The binder covered a largely helical surface of a hemerythrin-like domain-containing protein from Asticcacaulis, a face on which alanine and leucine side chains lay among many charged and polar ones. The binder was a nanobody, and its three complementarity-determining loops are called CDR1, CDR2 and CDR3. All structures and changes in binding came from computational modelling of the interface, and none was measured.

Target sequence, which may represent one domain of the protein: MNDLRLEAGLCDLNGRHDLYGFIHKGLRKAQAEMLVRLGNEDMITASGRQTLADLRRLLALAALHIQHEETFVHPHMEDAALLERQHDHHRDTFQRLENLIRGIEGAPSALVPAHARRLYLAFGHYVAQDLLHMYEEETVAQPHLWAAMTDAQIGAIEGAIMSSISPQNMAAFMDLIVPALSPAERATLPVAKI

Starting nanobody sequence: QVQLQESGGGLVQAGGSLRLSCAASGTSIYGYPVGWYRQAPGKEREFVATIIGDVLTDYADSVKGRFTISRDNAKNTVYLQMNSLKPEDTAVYYCAVNIGSYKGTKYWGQGTQVTVSS

Modelled complex:
Amino acid sequence: MNDLRLEAGLCDLNGRHDLYGFIHKGLRKAQAEMLVRLGNEDMITASGRQTLADLRRLLALAALHIQHEETFVHPHMEDAALLERQHDHHRDTFQRLENLIRGIEGAPSALVPAHARRLYLAFGHYVAQDLLHMYEEETVAQPHLWAAMTDAQIGAIEGAIMSSISPQNMAAFMDLIVPALSPAERATLPVAKI
Amino acid sequence: QVQLQESGGGLVQAGGSLRLSCAASGTSIYGYPVGWYRQAPGKEREFVATIIGDVLTDYADSVKGRFTISRDNAKNTVYLQMNSLKPEDTAVYYCAVNIGSYKGTKYWGQGTQVTVSS
Repeated sequence: MNDLRLEAGLCDLNGRHDLYGFIHKGLRKAQAEMLVRLGNEDMITASGRQTLADLRRLLALAALHIQHEETFVHPHMEDAALLERQHDHHRDTFQRLENLIRGIEGAPSALVPAHARRLYLAFGHYVAQDLLHMYEEETVAQPHLWAAMTDAQIGAIEGAIMSSISPQNMAAFMDLIVPALSPAERATLPVAKI
Repeated sequence: QVQLQESGGGLVQAGGSLRLSCAASGTSIYGYPVGWYRQAPGKEREFVATIIGDVLTDYADSVKGRFTISRDNAKNTVYLQMNSLKPEDTAVYYCAVNIGSYKGTKYWGQGTQVTVSS
């Protein structure tokens, strides 16, 4: 990616609807914290096992998020092929990460540290790839949406996504997103009044 | 591309249990929403349960607490455990998965009959 477009302000919001920003802040924060936890904890302990459960929840939310993009956002793009190939790679990675979690759970206690290191390295690799993927969405895909659509149309897409989410899953997404937002951003949320 | 095959239906007495399976072939369905739906004679097909990943589940109100959706990734299979069955649960049960590059393509299984006698 050539960052000269970014430094020239070509990706600035300029009052436009930010379809990706809040959820991607949530994912960035959760992934960074999970990477720290996977490195800091012994997976044989109760706290370590809770980290594995939390990782499963994070991966499921990530999988649901990319499904929302493919169902509700990508149909409005002229070419989503790169993003969807990146999503397919993510799905393969989610399966491999789940297999690594199961490897920890099934390992003899003496082998848990080796299995935990495999998960730690694999998750770090996924985080690097997802950071680049989210950068592509916010710096290339989103400006293309702005050029093709009004903010009312983009808001309708966001509304359709929100309406597709059960109350339980919405609570899980808001638990991810709200702590990742700045105070000014948090004040703009419709659910901030709850 | 993907093919879904349900199994595990049959006749059961009220209060009994059944486990349905949805085996996928052609491609991995991990990371896509997978759901169970049912259709009683003369009625519209209705939502029963969904799962994405191993842990994000959702249920129709009529089955909450009685039905549990789960998956076995090694077998590319999703399950529906149905407990405390009622005659009202009698229907053909279908599994479905949303797959596709954009707009999401839903693939359906052929269905499996569940009959709950009173």

Residues were numbered sequentially along each chain, without an antibody numbering scheme. Every mutation was in the binder, and each mutant was built on the running best and compared with it. The starting design, which could not be placed on the target with confidence, was the initial running best.

Once Asn98Asp was introduced into CDR3, the predicted interaction with the target strengthened. The binder now took up a defined pose, in which Asp98 hydrogen-bonded to target Gln67 through both its backbone and its side chain. Aspartate is nearly the same size as asparagine, but its carboxylate is a stronger hydrogen-bond acceptor, which may have suited the glutamine amide. This mutant became the running best.

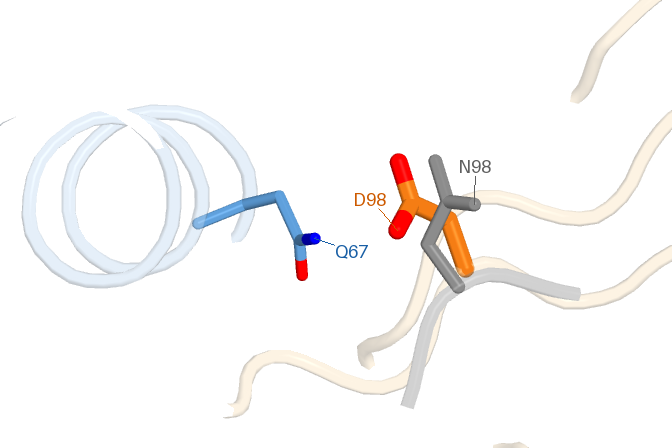
Asn98Asp beside target Gln67, with the old side chain in gray, the new one in orange and target residues in blue. Each close-up shows one of several predicted models, with close polar atoms joined by dashes; the text follows the consensus of the predictions, so the two can differ.

On the model's reading, Ser28Met in CDR1 was a loss for binding. Ser28 had formed a hydrogen bond with target Gln95, whereas the mutant had no reliable pose. Methionine is longer and has no hydroxyl, so it probably could not reproduce that short polar contact. Ser28 was retained.

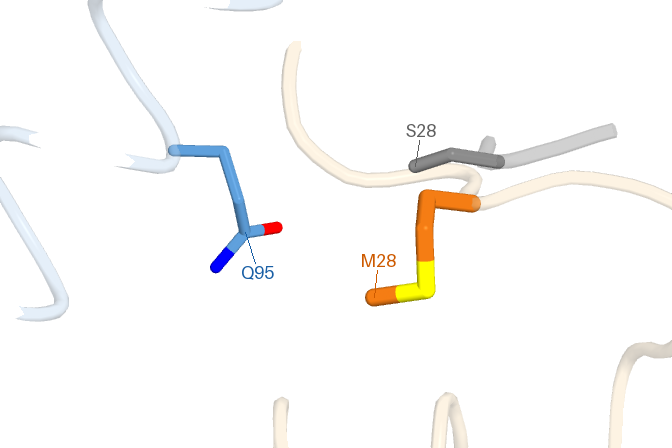
Ser28Met shown with target Gln95.

For Pro33Ser/Leu56Gln/Tyr102Thr, predicted affinity fell sharply. In the running best, Pro33 in CDR1 had rested against target Gln67, and Leu56 in CDR2 against target Ala60 and Leu61. Tyr102 in CDR3 had lain on target His74 and Pro75, with its backbone hydrogen-bonded to target Glu84. The mutant could not be placed confidently. It had exchanged a rigid proline, a hydrophobic chain and an aromatic ring for polar residues all at once, so the loss could not be assigned to any one of them.

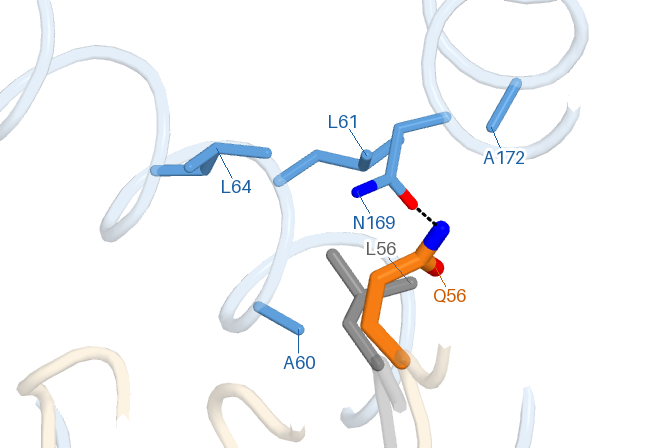
Leu56Gln shown with target Ala60, Leu61, Leu64, Asn169 and Ala172.

With Asp98Tyr in place, the modelled interaction weakened greatly. The hydrogen bonds from Asp98 to target Gln67 had accompanied a defined pose, and that pose did not survive the mutation. Since neither the neutral asparagine nor the bulky tyrosine had given a dependable complex, the position appeared to favor a compact, negatively charged acceptor. Asp98 stayed.

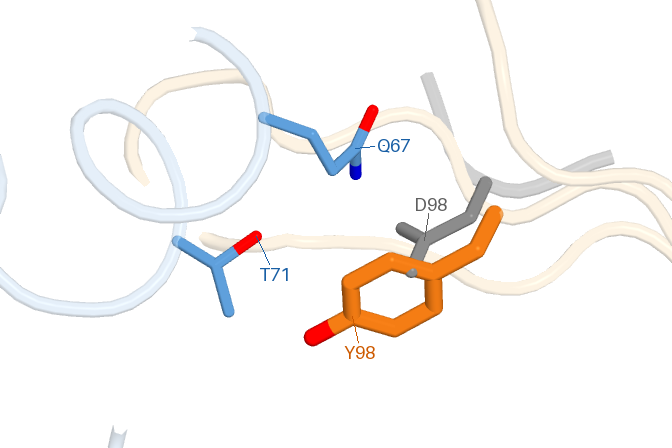
Asp98Tyr shown with target Gln67 and Thr71.

Val55Met in CDR2 amounted to a loss for predicted binding. Val55 had sat against target Arg56 and Arg57, and with methionine the placement of the binder became uncertain. Arginine side chains have nonpolar stems on which a small hydrophobic group can rest. The short, branched valine may have fitted there better than a longer, more flexible chain, and it was kept.

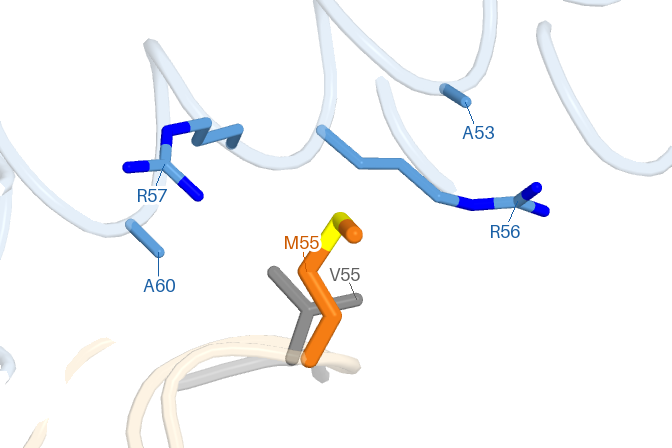
Val55Met shown with target Ala53, Arg56, Arg57 and Ala60.

Predicted affinity was essentially flat for Tyr30Phe/Gly31Ser/Ile52Val. In CDR1, Phe30 lay against target Phe94, Gln95 and Glu98, just as the tyrosine had. Gly31 had only grazed target Ala63 and Arg91, while Ser31 hydrogen-bonded to the backbone of target Arg91 and pressed against that residue and target Phe94. In CDR2, shortening Ile52 to valine preserved contact with target Leu64 but exchanged target Ala63 for Ala60. The mutations may each have been harmless, or gains and losses may have cancelled. None was carried forward.

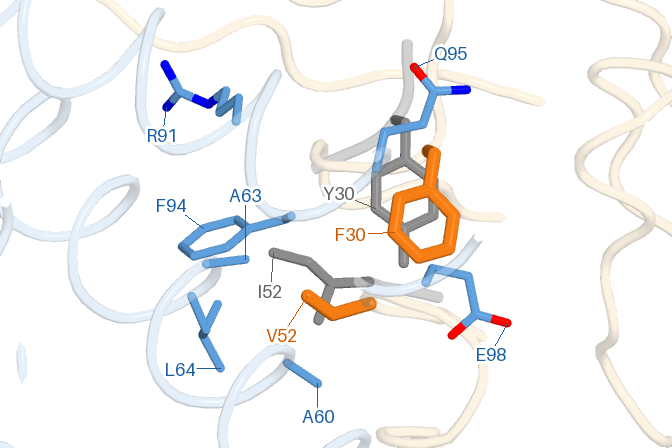
Tyr30Phe and Ile52Val shown with target Ala60, Ala63, Leu64, Arg91, Phe94, Gln95 and Glu98.

After Tyr102Lys was introduced, the computed interaction grew stronger. The contacts did not explain this: the tyrosine's packing on target His74 and Pro75 and its backbone hydrogen bond to target Glu84 were lost, and the lysine merely brushed target Glu70. A positive charge may have been welcome near these glutamates, although no salt bridge was seen. This mutant became the running best, carrying Asp98 and Lys102.

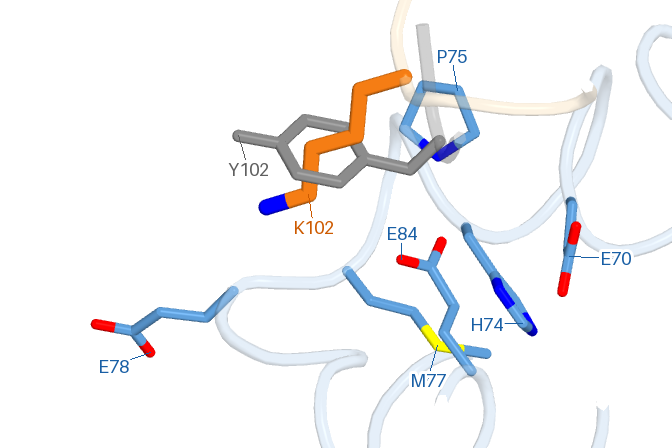
Tyr102Lys shown with target Glu70, His74, Pro75, Met77, Glu78 and Glu84.

As modelled, Tyr32Ala in CDR1 was a major loss for binding. Tyr32 had lain against target Arg91, and removing its ring left the binder without a trustworthy pose. An aromatic ring offers a broad, flat surface to an arginine side chain, which a methyl group cannot replace. The ring may also have helped to shape the loop. Tyr32 was retained.

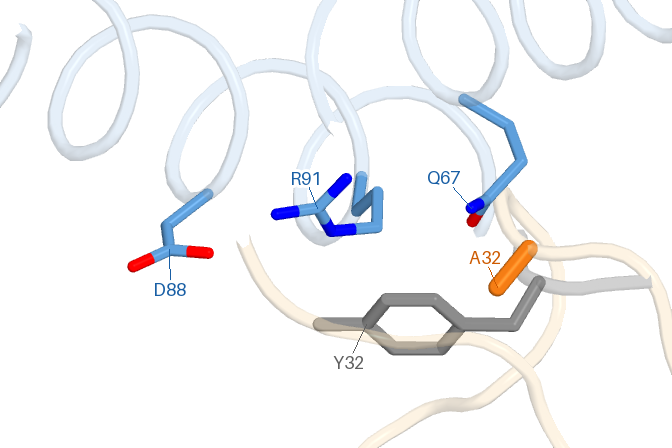
Tyr32Ala shown with target Gln67, Asp88 and Arg91.

For Leu56Asn/Ser101Arg/Lys103Arg, predicted affinity went up. In CDR3, Ser101 had made only glancing contact with target Glu70 and Thr71. Arg101 instead packed against target Glu70 and Glu84, formed salt bridges with them and with target Asp88, and hydrogen-bonded to the Glu84 backbone. Its long, positively charged side chain matched this acidic cluster, although it also came near the like charge of target Arg91. Arg103 settled onto target Pro75, which the lysine had scarcely reached, and the backbone of binder Gly100 gained a hydrogen bond to target Thr71. In CDR2, Leu56 had been resting on target Ala60, Leu61 and Asn169. Asn56 kept the Ala60 contact, gave up Leu61 and hydrogen-bonded to Asn169. The salt bridges were a plausible source of the gain, but no mutant isolated them. All three mutations entered the running best.

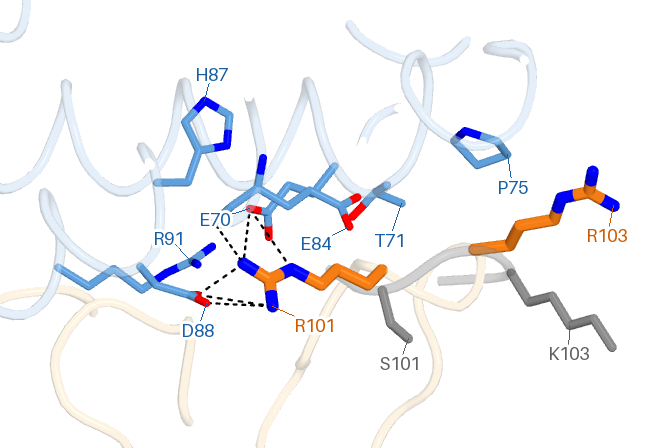
Ser101Arg and Lys103Arg shown with target Glu70, Thr71, Pro75, Glu84, His87, Asp88 and Arg91.

Once Ile52Lys was introduced, the predicted interaction weakened severely. Ile52 had nestled against target Ala63 and Leu64, and the lysine mutant had no well-defined pose. Placing a charge on this nonpolar patch would cost hydration without supplying a counter-charge, which probably explained why lysine failed where valine, in a combined mutant, had been tolerated. Ile52 stayed.

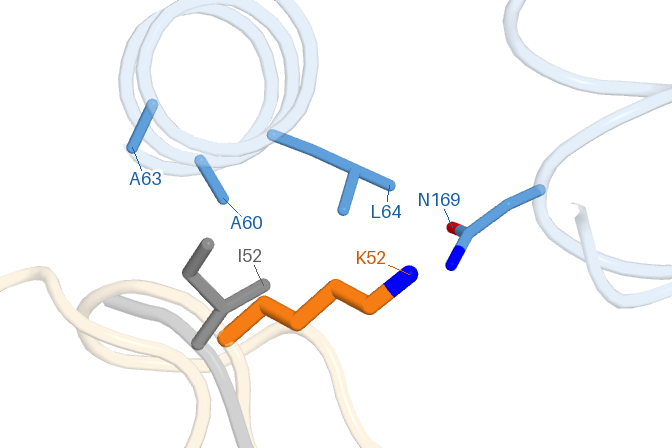
Ile52Lys, laid onto the earlier design's pose, shown with target Ala60, Ala63, Leu64 and Asn169.

Tyr30Phe on its own was, by the model's account, a large loss for binding. The phenylalanine still lay against target Phe94, Gln95 and Glu98, so the contacts offered no explanation. The same mutation had been part of a neutral mutant earlier, but alongside Gly31Ser and Ile52Val and on a different running best. Either those companions had compensated, or the importance of the hydroxyl depended on the rest of the interface. Tyr30 was kept.

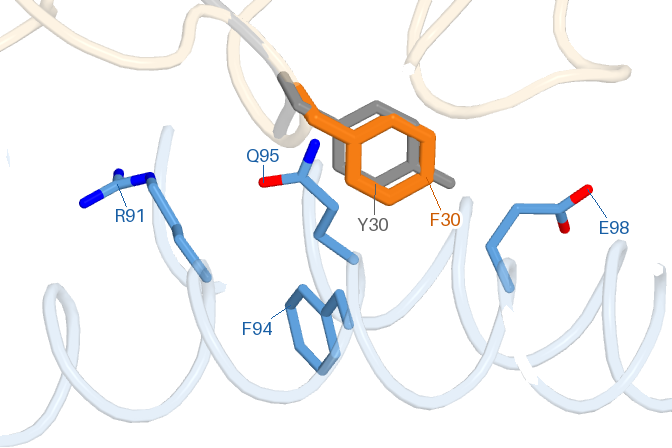
Tyr30Phe shown with target Arg91, Phe94, Gln95 and Glu98.

Computed affinity dropped steeply for Tyr32Leu/Ile52Glu/Asp54Gly. Leu32 still touched target Arg91, but Glu52 made no lasting contact in place of the isoleucine's packing on target Ala63 and Leu64. Gly54 in CDR2 also made none, whereas Asp54 had formed a salt bridge with target Arg102 and lain against target Glu98 despite their like charges. The pose shifted. Binder Ser28 moved against target Arg91 and hydrogen-bonded to its backbone, and binder Tyr30 reached target Leu59. Meanwhile, binder Val55 left target Arg56 and Arg57, and binder Asn56 left target Ala60. CDR2 seemed to have lost much of its hold, consistent with a poor fit for charge at position 52, though the individual effects could not be separated. The running best was unchanged.

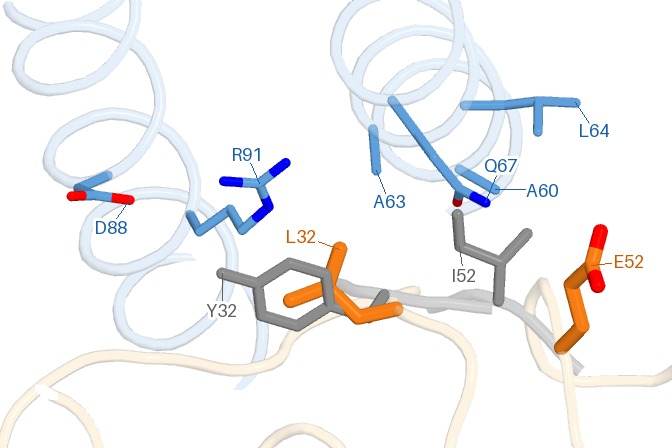
Tyr32Leu and Ile52Glu shown with target Ala60, Ala63, Leu64, Gln67, Asp88 and Arg91.

When Tyr30Asn was introduced, the modelled interaction became far weaker. The tyrosine had spanned target Phe94, Gln95 and Glu98, and with the small amide no dependable pose remained. Phenylalanine had preserved those contacts yet also fared badly on this running best. The ring therefore appeared to support the pose without being sufficient for predicted affinity, and the complete tyrosine was retained.

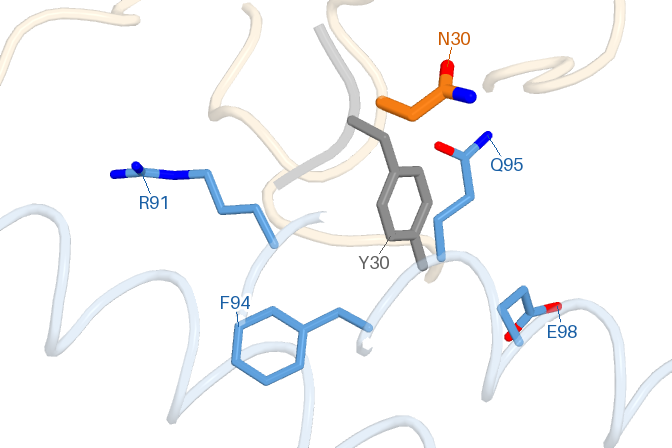
Tyr30Asn, laid onto the earlier design's pose, shown with target Arg91, Phe94, Gln95 and Glu98.

In the prediction, Tyr32Asp/Asn56Trp/Thr57Gln was a heavy loss for binding. Tyr32 had covered target Arg91, Asn56 had touched target Ala60 and hydrogen-bonded to target Asn169, and the backbone of Thr57 in CDR2 had hydrogen-bonded to target Gln168. The mutant could not be positioned with confidence. Loss of the ring at position 32 may have been enough, as it had been with alanine, even though aspartate offered a charge opposite to the arginine. Crowding by the tryptophan was also possible. None of these mutations was kept.

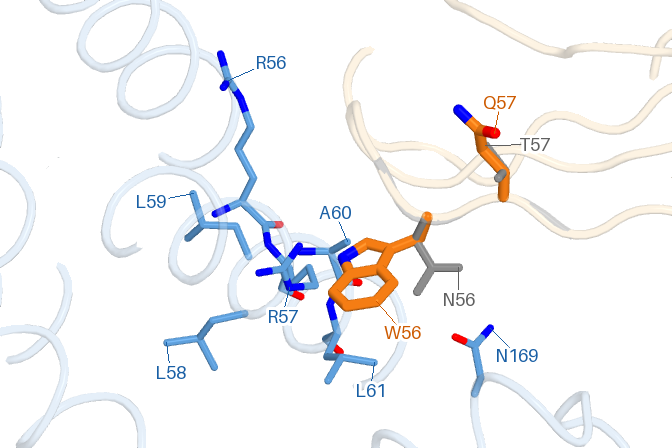
Asn56Trp and Thr57Gln, laid onto the earlier design's pose, shown with target Arg56, Arg57, Leu58, Leu59, Ala60, Leu61 and Asn169.

For Arg103Ser, predicted affinity stayed about level. The serine did not maintain the arginine's contact with target Pro75, and the hydrogen bond from the binder's Gly100 backbone to target Thr71 also disappeared. Both contacts thus seemed dispensable, suggesting that the earlier gain from Leu56Asn/Ser101Arg/Lys103Arg had come mainly from positions 56 or 101. The running best kept Arg103.

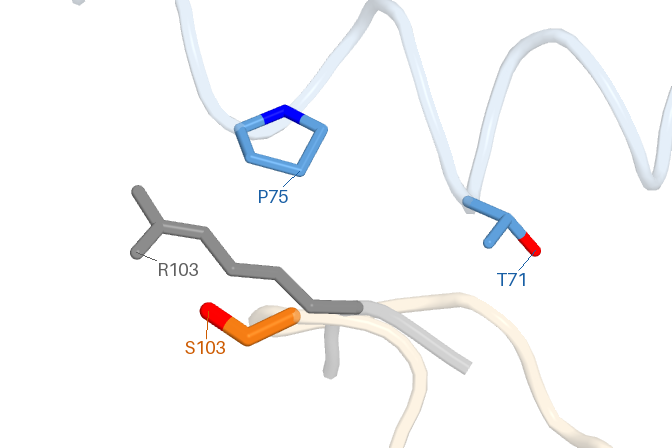
Arg103Ser shown with target Thr71 and Pro75.

The best design overall was Leu56Asn/Asn98Asp/Ser101Arg/Tyr102Lys/Lys103Arg. It was predicted to bind far better than the starting nanobody, and its modelled interface was of moderate confidence.

Final nanobody sequence: QVQLQESGGGLVQAGGSLRLSCAASGTSIYGYPVGWYRQAPGKEREFVATIIGDVNTDYADSVKGRFTISRDNAKNTVYLQMNSLKPEDTAVYYCAVDIGRKRGTKYWGQGTQVTVSS

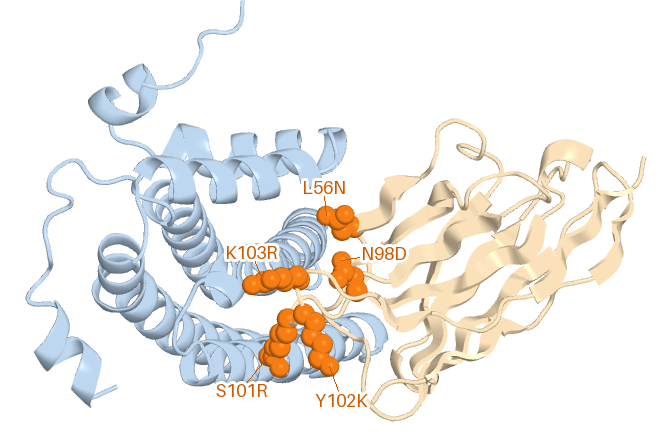
The whole final complex, with the target in pale blue, the binder in pale orange and the side chains that differ from the start as orange spheres.

Taken together, the predictions favored a binder that met each part of this surface with different chemistry. In CDR1, they favored tyrosine at position 30 against target Phe94, Gln95 and Glu98, and at position 32 against target Arg91. In CDR2, they favored branched hydrophobic residues, with Ile52 on target Ala63 and Leu64 and Val55 on target Arg56 and Arg57. In CDR3, they favored the compact acidic Asp98 at target Gln67 and lysine over tyrosine at position 102, while position 103 was tolerant. Other features of the preferred design were varied only in combination: Arg101 among target Glu70, Glu84 and Asp88, Pro33 on target Gln67, Asp54 paired with target Arg102, and Asn56 and the Thr57 backbone bonded to target Asn169 and Gln168, respectively. The changes to avoid, according to the predictions, were a charge at binder position 52, larger side chains such as methionine at 28 or 55 or tyrosine at 98, and loss of either CDR1 tyrosine, including removal of the Tyr30 hydroxyl alone.